Engineer: The target is an RNA-binding S4 domain-containing protein from Alphaproteobacteria: MSREPKPQETELSASKARLDKWLWQARFFKSRGLAQALCRSGLLRVNGTSITKPDAHVGAGDILSFPYGRSVRVVQVIALPTRRGPPAEARLLYRDLTEQPEP

The starting design is an 86-residue minibinder: QDYIDKEFDYLIEKARKLGLSNEIINYIRQFHEFSRKYEEDARMLILMVVFDIVDKLAKGIISPKEGIKAFKKQRKFLKRELPGEQ

Co-folded model of the target and the binder:
């Protein structure tokens, strides 16, 4: 079996990234300002610990949880990108651990 | 009426079924009305705030008095943080 570079390997600039930027890059919010507001709201946890400041940072492997609609979203950070790409690229940045009540 | 309006209506009905006070239900209505002047992303954040408080009340994590305090605190917070509100 030949080995090939994985197509999802993205530019990783640091071991940690700002949480508000990451949320926006992962397309949980259309606006960075609203991602910052979520970080300041007290609604968001990283590895079980509540976050209240927008300058919080995350790394690969961290578990995020926050309310989203009627449920709590739980995601594992997979990658820390350098840009906000299209939705298909954004979905590669995390593993969704939430039980989704989808039709 | 959009899907966020339906989510607020559902939250009010859930609060009634849980036996939460009229004061708490009125806060949910106030946040719903407050949300009407914003675009979808901001309305979703407001909904998330309300859901979090109701969920904690339902699980007994906070008392009704603490819930009312949380609504008051989050109302001030949202007025500071949301676009066009400074």
């Amino acid at each position: 079996m030949s080995r090939e570079p994985k197509p999802q390997e993205t530019e990783l600039s640091a071991s940690k990234a700002r949480l508000d930027k990451w949320l926006w890059q992962a397309r949980f919010f259309k606006s960075r300002g609203l991602a910052q507001a979520l970080c300041r709201s007290g609604l968001l946890r990283v590895n079980g610990t509540s976050i209240t400041k927008p300058d919080a940072h995350v790394g690969a492997g961290d578990i995020l949880s926050f309310p989203y609609g009627r449920s709590v979203r739980v995601v594992q950070v997979i990658a820390l990108p350098t840009r906000r790409g299209p939705p298909a690229e954004a979905r590669l940045l995390y593993r969704d651990l939430t039980e989704q009540p989808e039709p | 009426q959009d899907y966020i309006d339906k989510e607020f209506d559902y939250l009010i009905e859930k609060a009634r079924k849980l036996g939460l006070s009229n004061e708490i239900i009125n806060y949910i209505r106030q946040f719903h009305e407050f949300s009407r002047k914003y675009e979808e992303d901001a309305r979703m954040l407001i909904l998330m705030v309300v859901f979090d408080i109701v969920d904690k009340l339902a699980k007994g994590i906070i008392s009704p008095k603490e819930g009312i305090k949380a609504f008051k605190k989050q109302r001030k917070f949202l007025k500071r943080e949301l676009p066009g509100e400074q």

How does it sit?

Analyst: Every structure and outcome here is a prediction, with no measured affinity behind it. On binder helix 3, D41 hydrogen-bonds to the backbone of target K30, while L45, M48 and F51 cover a largely hydrophobic patch including target L38, F66 and P67. Helix 1 sets E7 and Y10 against target R70. On helix 4, F77 and E81 meet target A37 and R40.

Engineer: The first trial changes the binder's H to R at position 32 and L to I at position 45. What happens?

Analyst: The pair is predicted to be deleterious. Position 32, on helix 2, has no steady target contact either way. At 45, isoleucine trades target L38 for F29 and L34, and binder A42 loses target L34, so the differently branched side chain may disturb the packing.

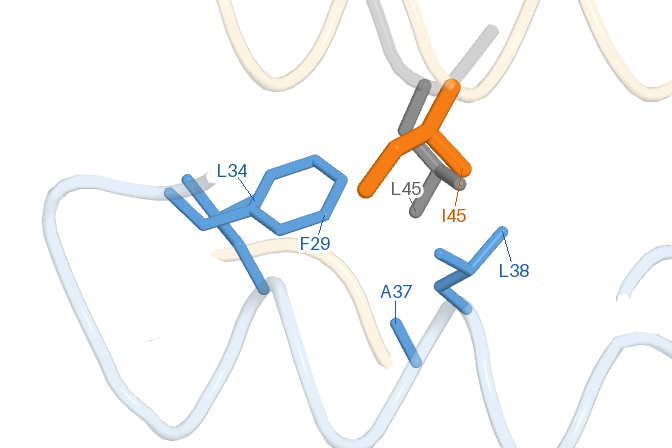
L to I at position 45 near target F29, L34 and L38, with the old side chain gray, the new orange and target residues blue. Dashes in these pictures mark polar contacts in a single prediction; the text goes by what most predictions agree on, which may be fewer bonds.

Engineer: What about E to W at position 7, A to W at 42 and F to Q at 51?

Analyst: That variant is less likely to bind, by the model. Binder W7 forfeits the salt bridge to target R70, W42 adds target G33, and Q51 exchanges some packing for backbone hydrogen bonds. The gains apparently fail to cover the losses.

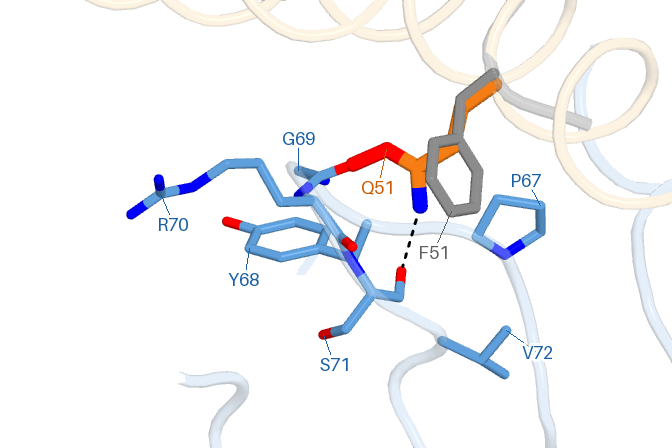
F to Q at position 51, beside target P67 through V72.

Engineer: And M to G at position 44 with L to P at 47?

Analyst: They are predicted to destabilize the complex severely. Neither original residue steadily touches the target, yet the variant cannot be placed reliably. Glycine and proline both disfavor helices, so helix 3 itself probably suffers.

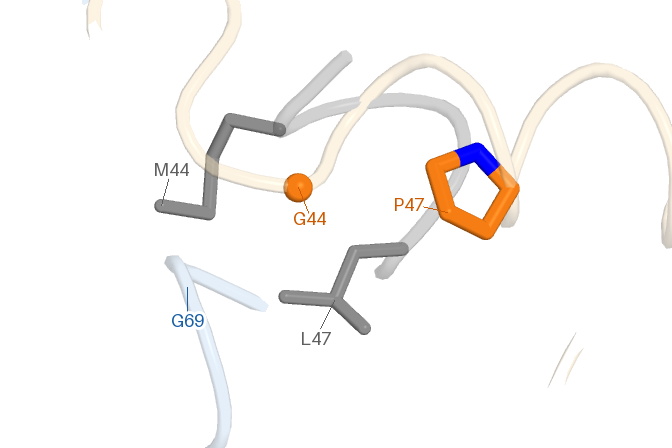
M to G at position 44 and L to P at 47, near target G69.

Engineer: Next is K to R at position 6, K to A at 69 and Q to R at 74.

Analyst: This set is predicted to be beneficial and becomes the current lead. Positions 6 and 69 stay off the target. On helix 4, R74 keeps glutamine's hydrogen bond to the backbone of target S41 and adds packing there. That may help, though no mutation is isolated.

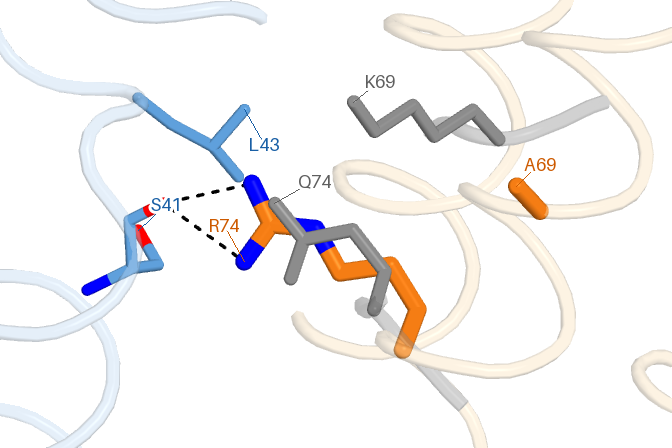
Q to R at position 74 and K to A at 69, with target S41 and L43.

Engineer: How about I to E at position 61 and E to Y at 85?

Analyst: The predicted effect is neutral, so neither is kept. Both are loop positions without steady target contact, before or after.

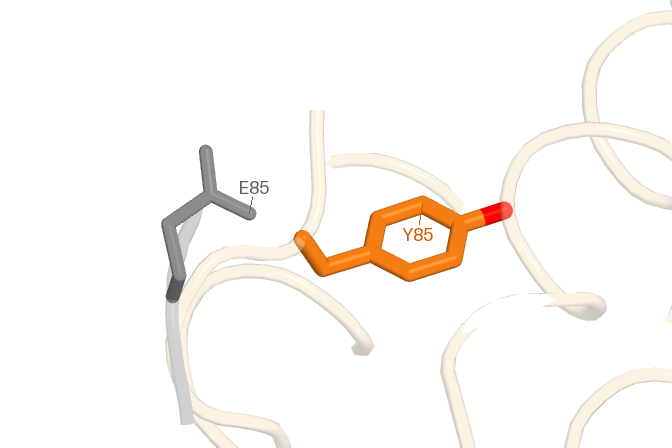
E to Y at position 85, with the old binder laid onto the new pose.

Engineer: E to D at position 39, with F to N at 51?

Analyst: Binding is about as likely as before, by the model, and the current lead stays. Loop position 39 remains off the target. Binder N51 only grazes target G69 and R70, where phenylalanine rests on P67 and R70. The contacts don't explain why that loss is tolerated.

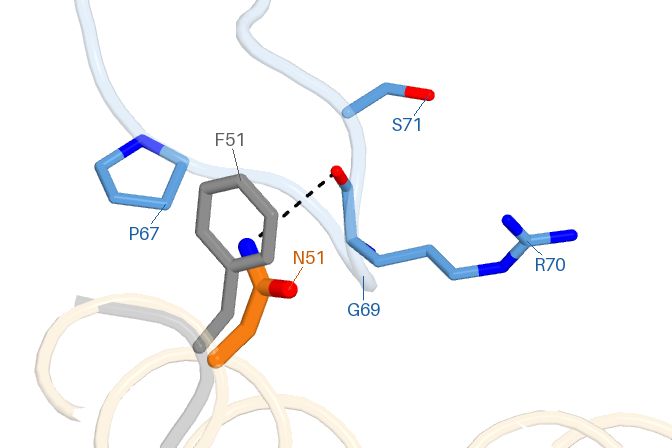
F to N at position 51, near target P67, G69, R70 and S71.

Engineer: What follows from Y to Q at position 10, A to T at 42 and M to H at 48?

Analyst: A large predicted destabilization. Binder Q10 lets go of target R70, while T42 still meets target L34. Binder H48 gains a backbone hydrogen bond to target G69 but loses Y68, and binder F51 loses its packing. A more polar, rigid side chain at 48 may fit this patch poorly.

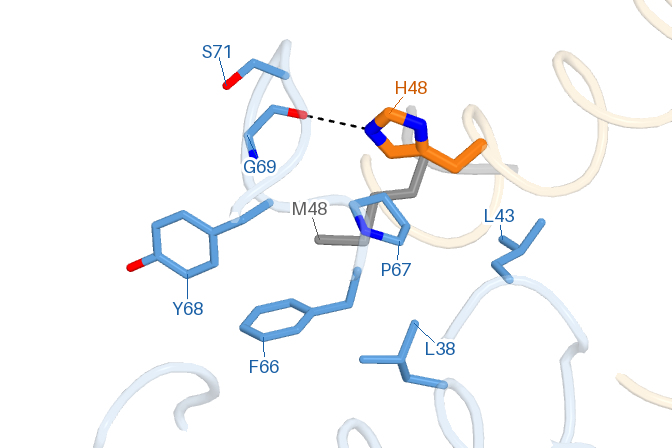
M to H at position 48, among target L38, P67, Y68 and G69.

Engineer: And M to Q at position 48 with F to H at 77?

Analyst: The design is far less likely to bind, by the model. In the current lead, M48 lies against target P67 and Y68, and F77 against target R40 and S41. With both more polar, no dependable pose emerges, plausibly because hydrophobic packing is lost.

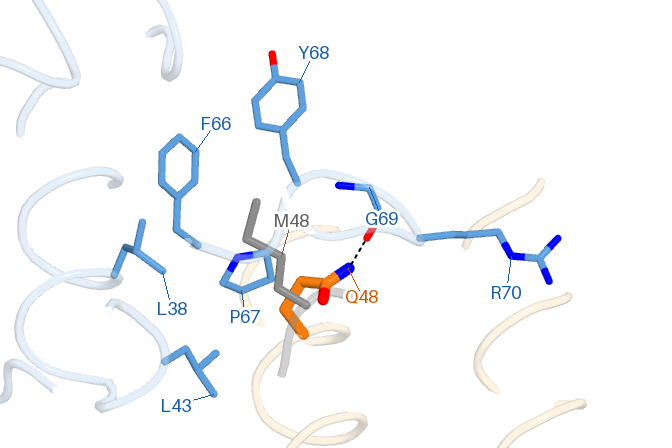
M to Q at position 48, among target L38, L43, P67 and Y68.

Engineer: What about E to S at position 7 with E to Y at 85?

Analyst: They are predicted to stabilize the complex greatly, and both enter the current lead. Serine gives up the salt bridge to target R70 but still packs and hydrogen-bonds there. Binder Y3 now reaches target G69 and E102, hydrogen-bonding to the latter. Binder Y85 makes no steady contact and was part of a neutral pair earlier, which points to serine, perhaps because its small size lets helix 1 settle closer.

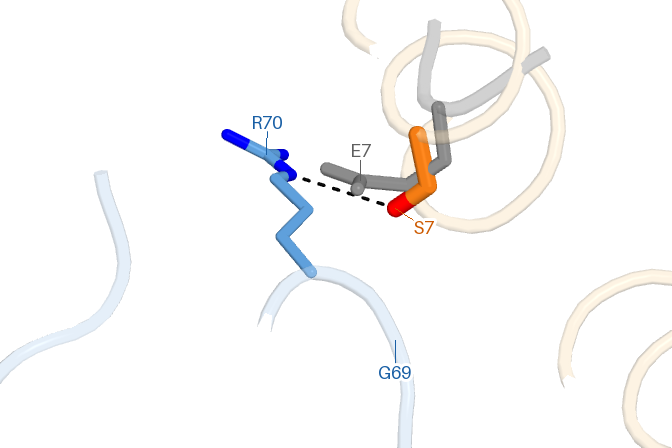
E to S at position 7, beside target G69 and R70.

Engineer: Then N to Q at position 22 and E to N at 39?

Analyst: This variant is more likely to bind, by the model, and both mutations carry forward. Position 22, on helix 2, stays off the target, and binder N39 only brushes target L34. Elsewhere, binder E40 gains a salt bridge to target K30, D41 a hydrogen bond to the backbone of target S31, and Y85 packing on target L34. Removing a charge from this acidic stretch may let it seat better.

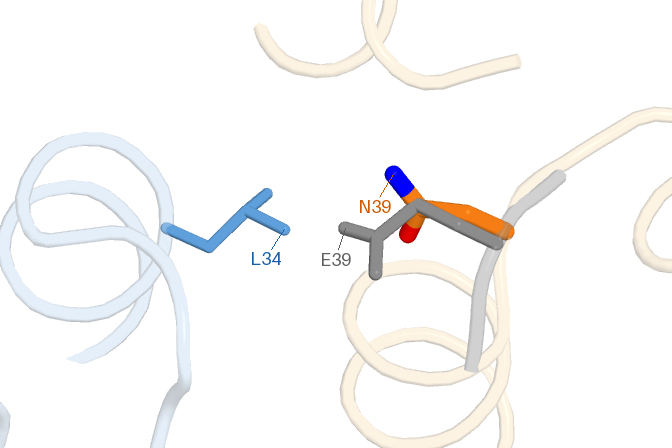
E to N at position 39, near target L34.

Engineer: Q to E at position 30 and P to K at 83?

Analyst: They are predicted to be neutral and are left behind. Neither site, on helix 2 and in a loop respectively, engages the target in either form.

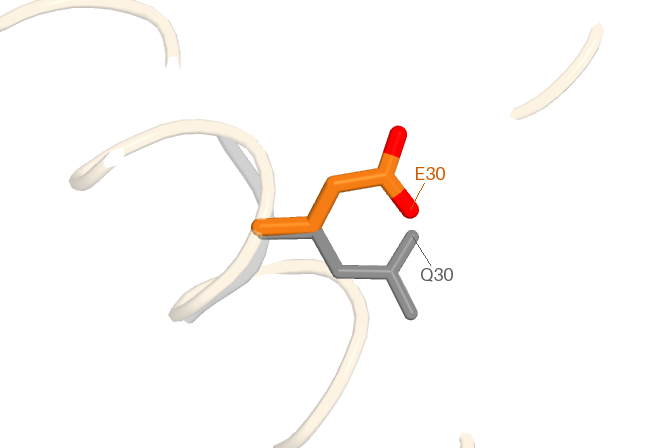
Q to E at position 30, with no target residue close enough to draw.

Engineer: How do M to F at position 44 and L to M at 82 fare?

Analyst: They are predicted to be strongly deleterious. By now binder M44 leans on target Y68, and L82, on helix 4, skims target L34. The variant finds no reliable placement; possibly a rigid ring cannot fit where flexible methionine does.

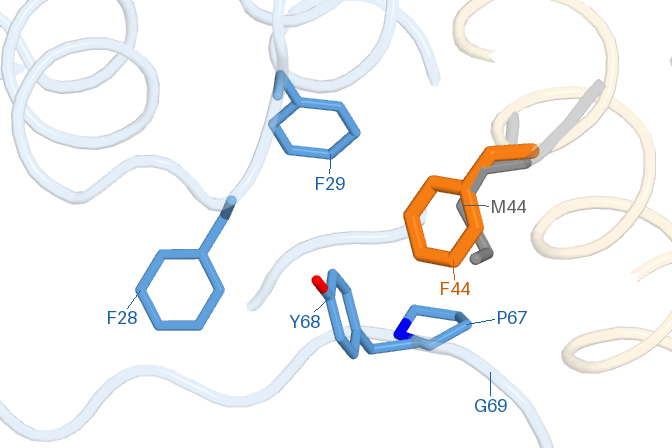
M to F at position 44, near target F28, F29 and Y68.

Engineer: Consider D to A at position 41, L to E at 47 and F to L at 51.

Analyst: Binding becomes much less likely, by the model, and the pose is uncertain. Alanine cannot make aspartate's side-chain hydrogen bonds, which likely hold the backbone of target K30 and S31. Glutamate puts charge where leucine meets target G69, and position 51 loses the ring covering target P67 and R70 through V72. Any of these could matter.

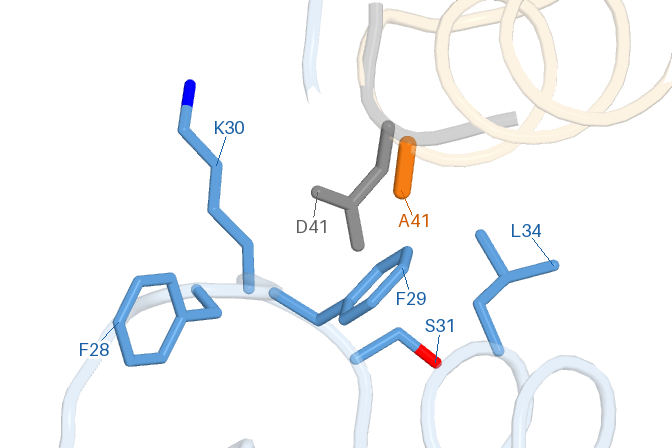
D to A at position 41, laid onto the earlier pose, near target F29, K30 and S31.

Engineer: What about S to E at position 7, R to K at 74 and Y to E at 85?

Analyst: The complex is predicted to be greatly destabilized. Binder K74 keeps the bond to target S41, but E85 loses target G33 and L34. Binder E7 regains its salt bridge while Y3 loses hydrogen bonds to target R70 and E102, again suggesting that the bridge is a poor trade.

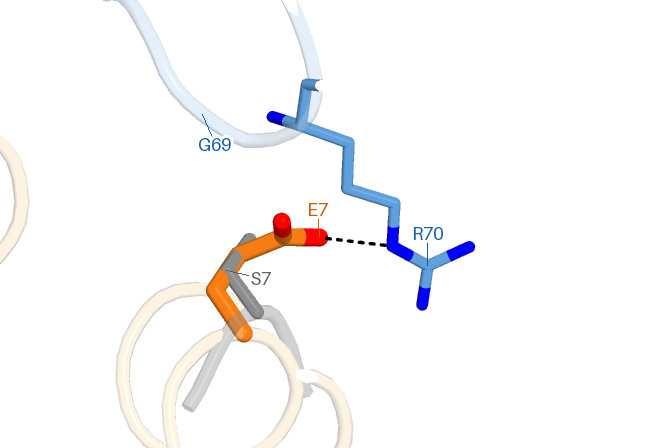
S to E at position 7, beside target G69 and R70.

Engineer: N to M at position 39, together with F to T at 77?

Analyst: That is predicted to be highly deleterious. Position 39 loses its light touch on target L34, and threonine, probably too short, misses target R40 and S41. Binder Y3 also loses contacts, hinting at a wider shift.

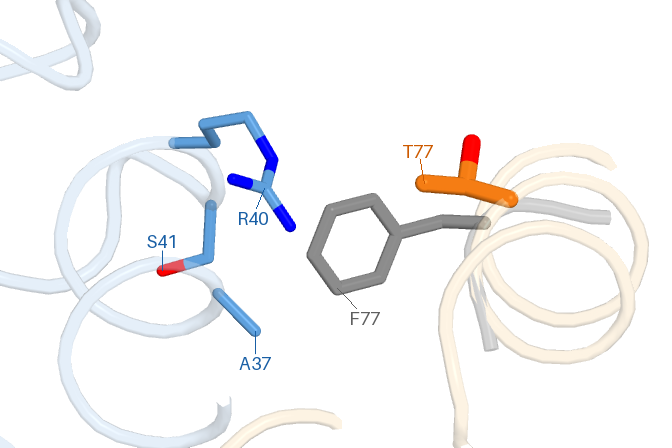
F to T at position 77, near target A37, R40 and S41.

Engineer: And D to T at position 41 with V to L at 49?

Analyst: By the model, this design is far less likely to bind. No trustworthy pose remains. Threonine may not reproduce aspartate's bonds to target K30 and S31, or leucine may crowd helix 3 where valine just reaches target L43.

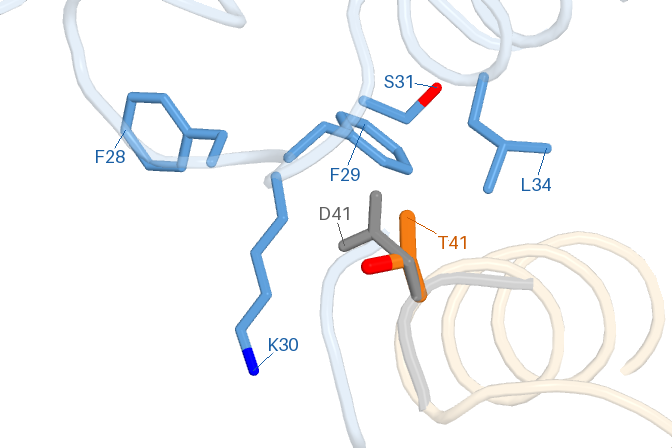
D to T at position 41, laid onto the earlier pose, near target K30, S31 and L34.

Engineer: What do N to L at position 39 and M to E at 48 do?

Analyst: They are predicted to destabilize the complex sharply, leaving its arrangement unresolved. Binder N39 hardly meets the target, whereas M48 nestles against target F29, P67 and Y68. Burying a charge there is the likelier cost.

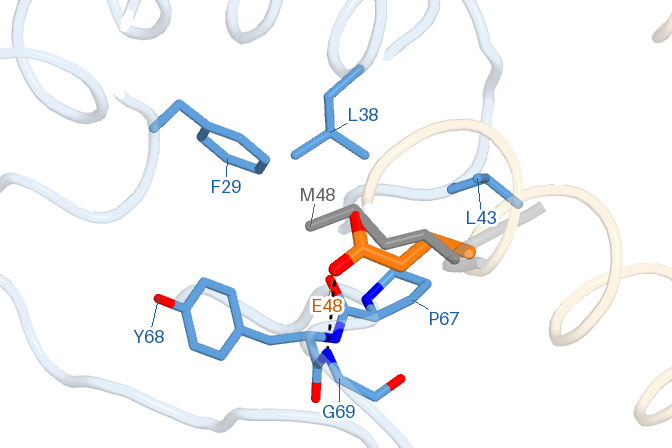
M to E at position 48, among target F29, L38, P67 and Y68.

Engineer: R to L at position 74 and F to Y at 77?

Analyst: The prediction is strongly deleterious, with no clear placement. Leucine has no side-chain donor for the backbone of target S41, and tyrosine adds a hydroxyl that may not fit beside target R40 and S41. Their effects can't be separated.

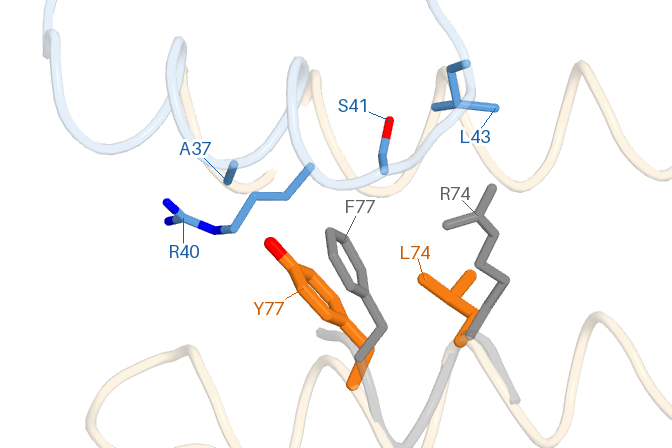
F to Y at position 77 and R to L at 74, laid onto the earlier pose, near target R40 and S41.

Engineer: How about A to M at position 42 with F to N at 51?

Analyst: The pair makes binding much less likely, by the model. Binder M42 scarcely reaches target L34, N51 retains only target R70, and Y3 loses target E102. The same asparagine was tolerated earlier, so either bulk at 42 is responsible or the ring matters more now that it also covers target S71 and V72.

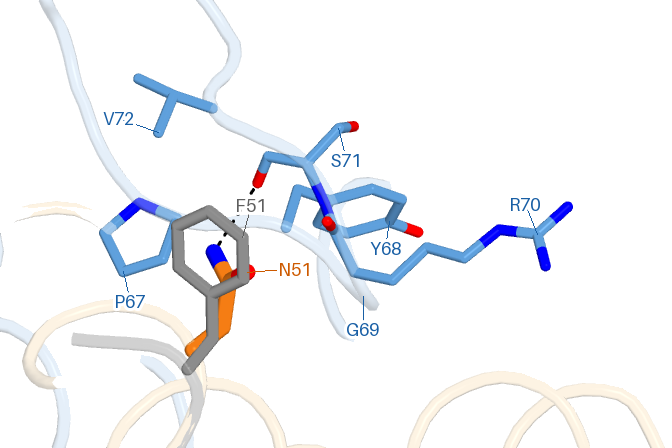
F to N at position 51, beside target P67 through V72.

Engineer: Which design comes out best overall?

Analyst: The lead from the tenth trial, far more likely to bind than the start, by the model. It carries R6, S7, Q22, N39, A69, R74 and Y85: QDYIDRSFDYLIEKARKLGLSQEIINYIRQFHEFSRKYNEDARMLILMVVFDIVDKLAKGIISPKEGIAAFKKRRKFLKRELPGYQ

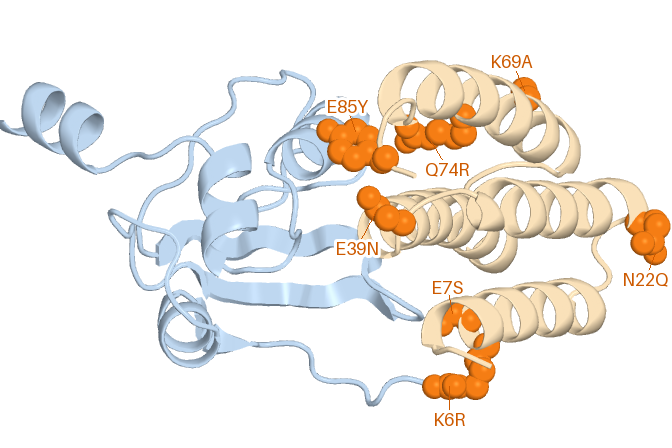
The whole final complex, with the target pale blue, the binder pale orange and side chains that differ from the start as orange spheres.

Engineer: So what does this target want from a binder?

Analyst: The mutations come in groups, so single-position preferences are inferences. The predictions favor an intact helix 3 with a hydrophobic face: flexible M44 and M48 against target Y68 and its surroundings, and, less certainly, aromatic F51 over target P67. Beside them, they favor acidic E40 for target K30, D41 for the backbone of target K30 and S31, and small A42 against target L34.

On helix 1, they favor small, polar S7 at target R70, flanked by aromatic Y3 and Y10, with Y3 reaching target E102. On helix 4, they favor a hydrogen-bond donor at 74 for target S41, phenylalanine at 77, and E81 paired with target R40. Binder Y85 adds packing on target G33 and L34.

The predictions disfavor combinations that put helix breakers in helix 3, polar residues at 48 or 77, or more bulk at 42 or 44, and those that replace D41 or restore glutamate at 7.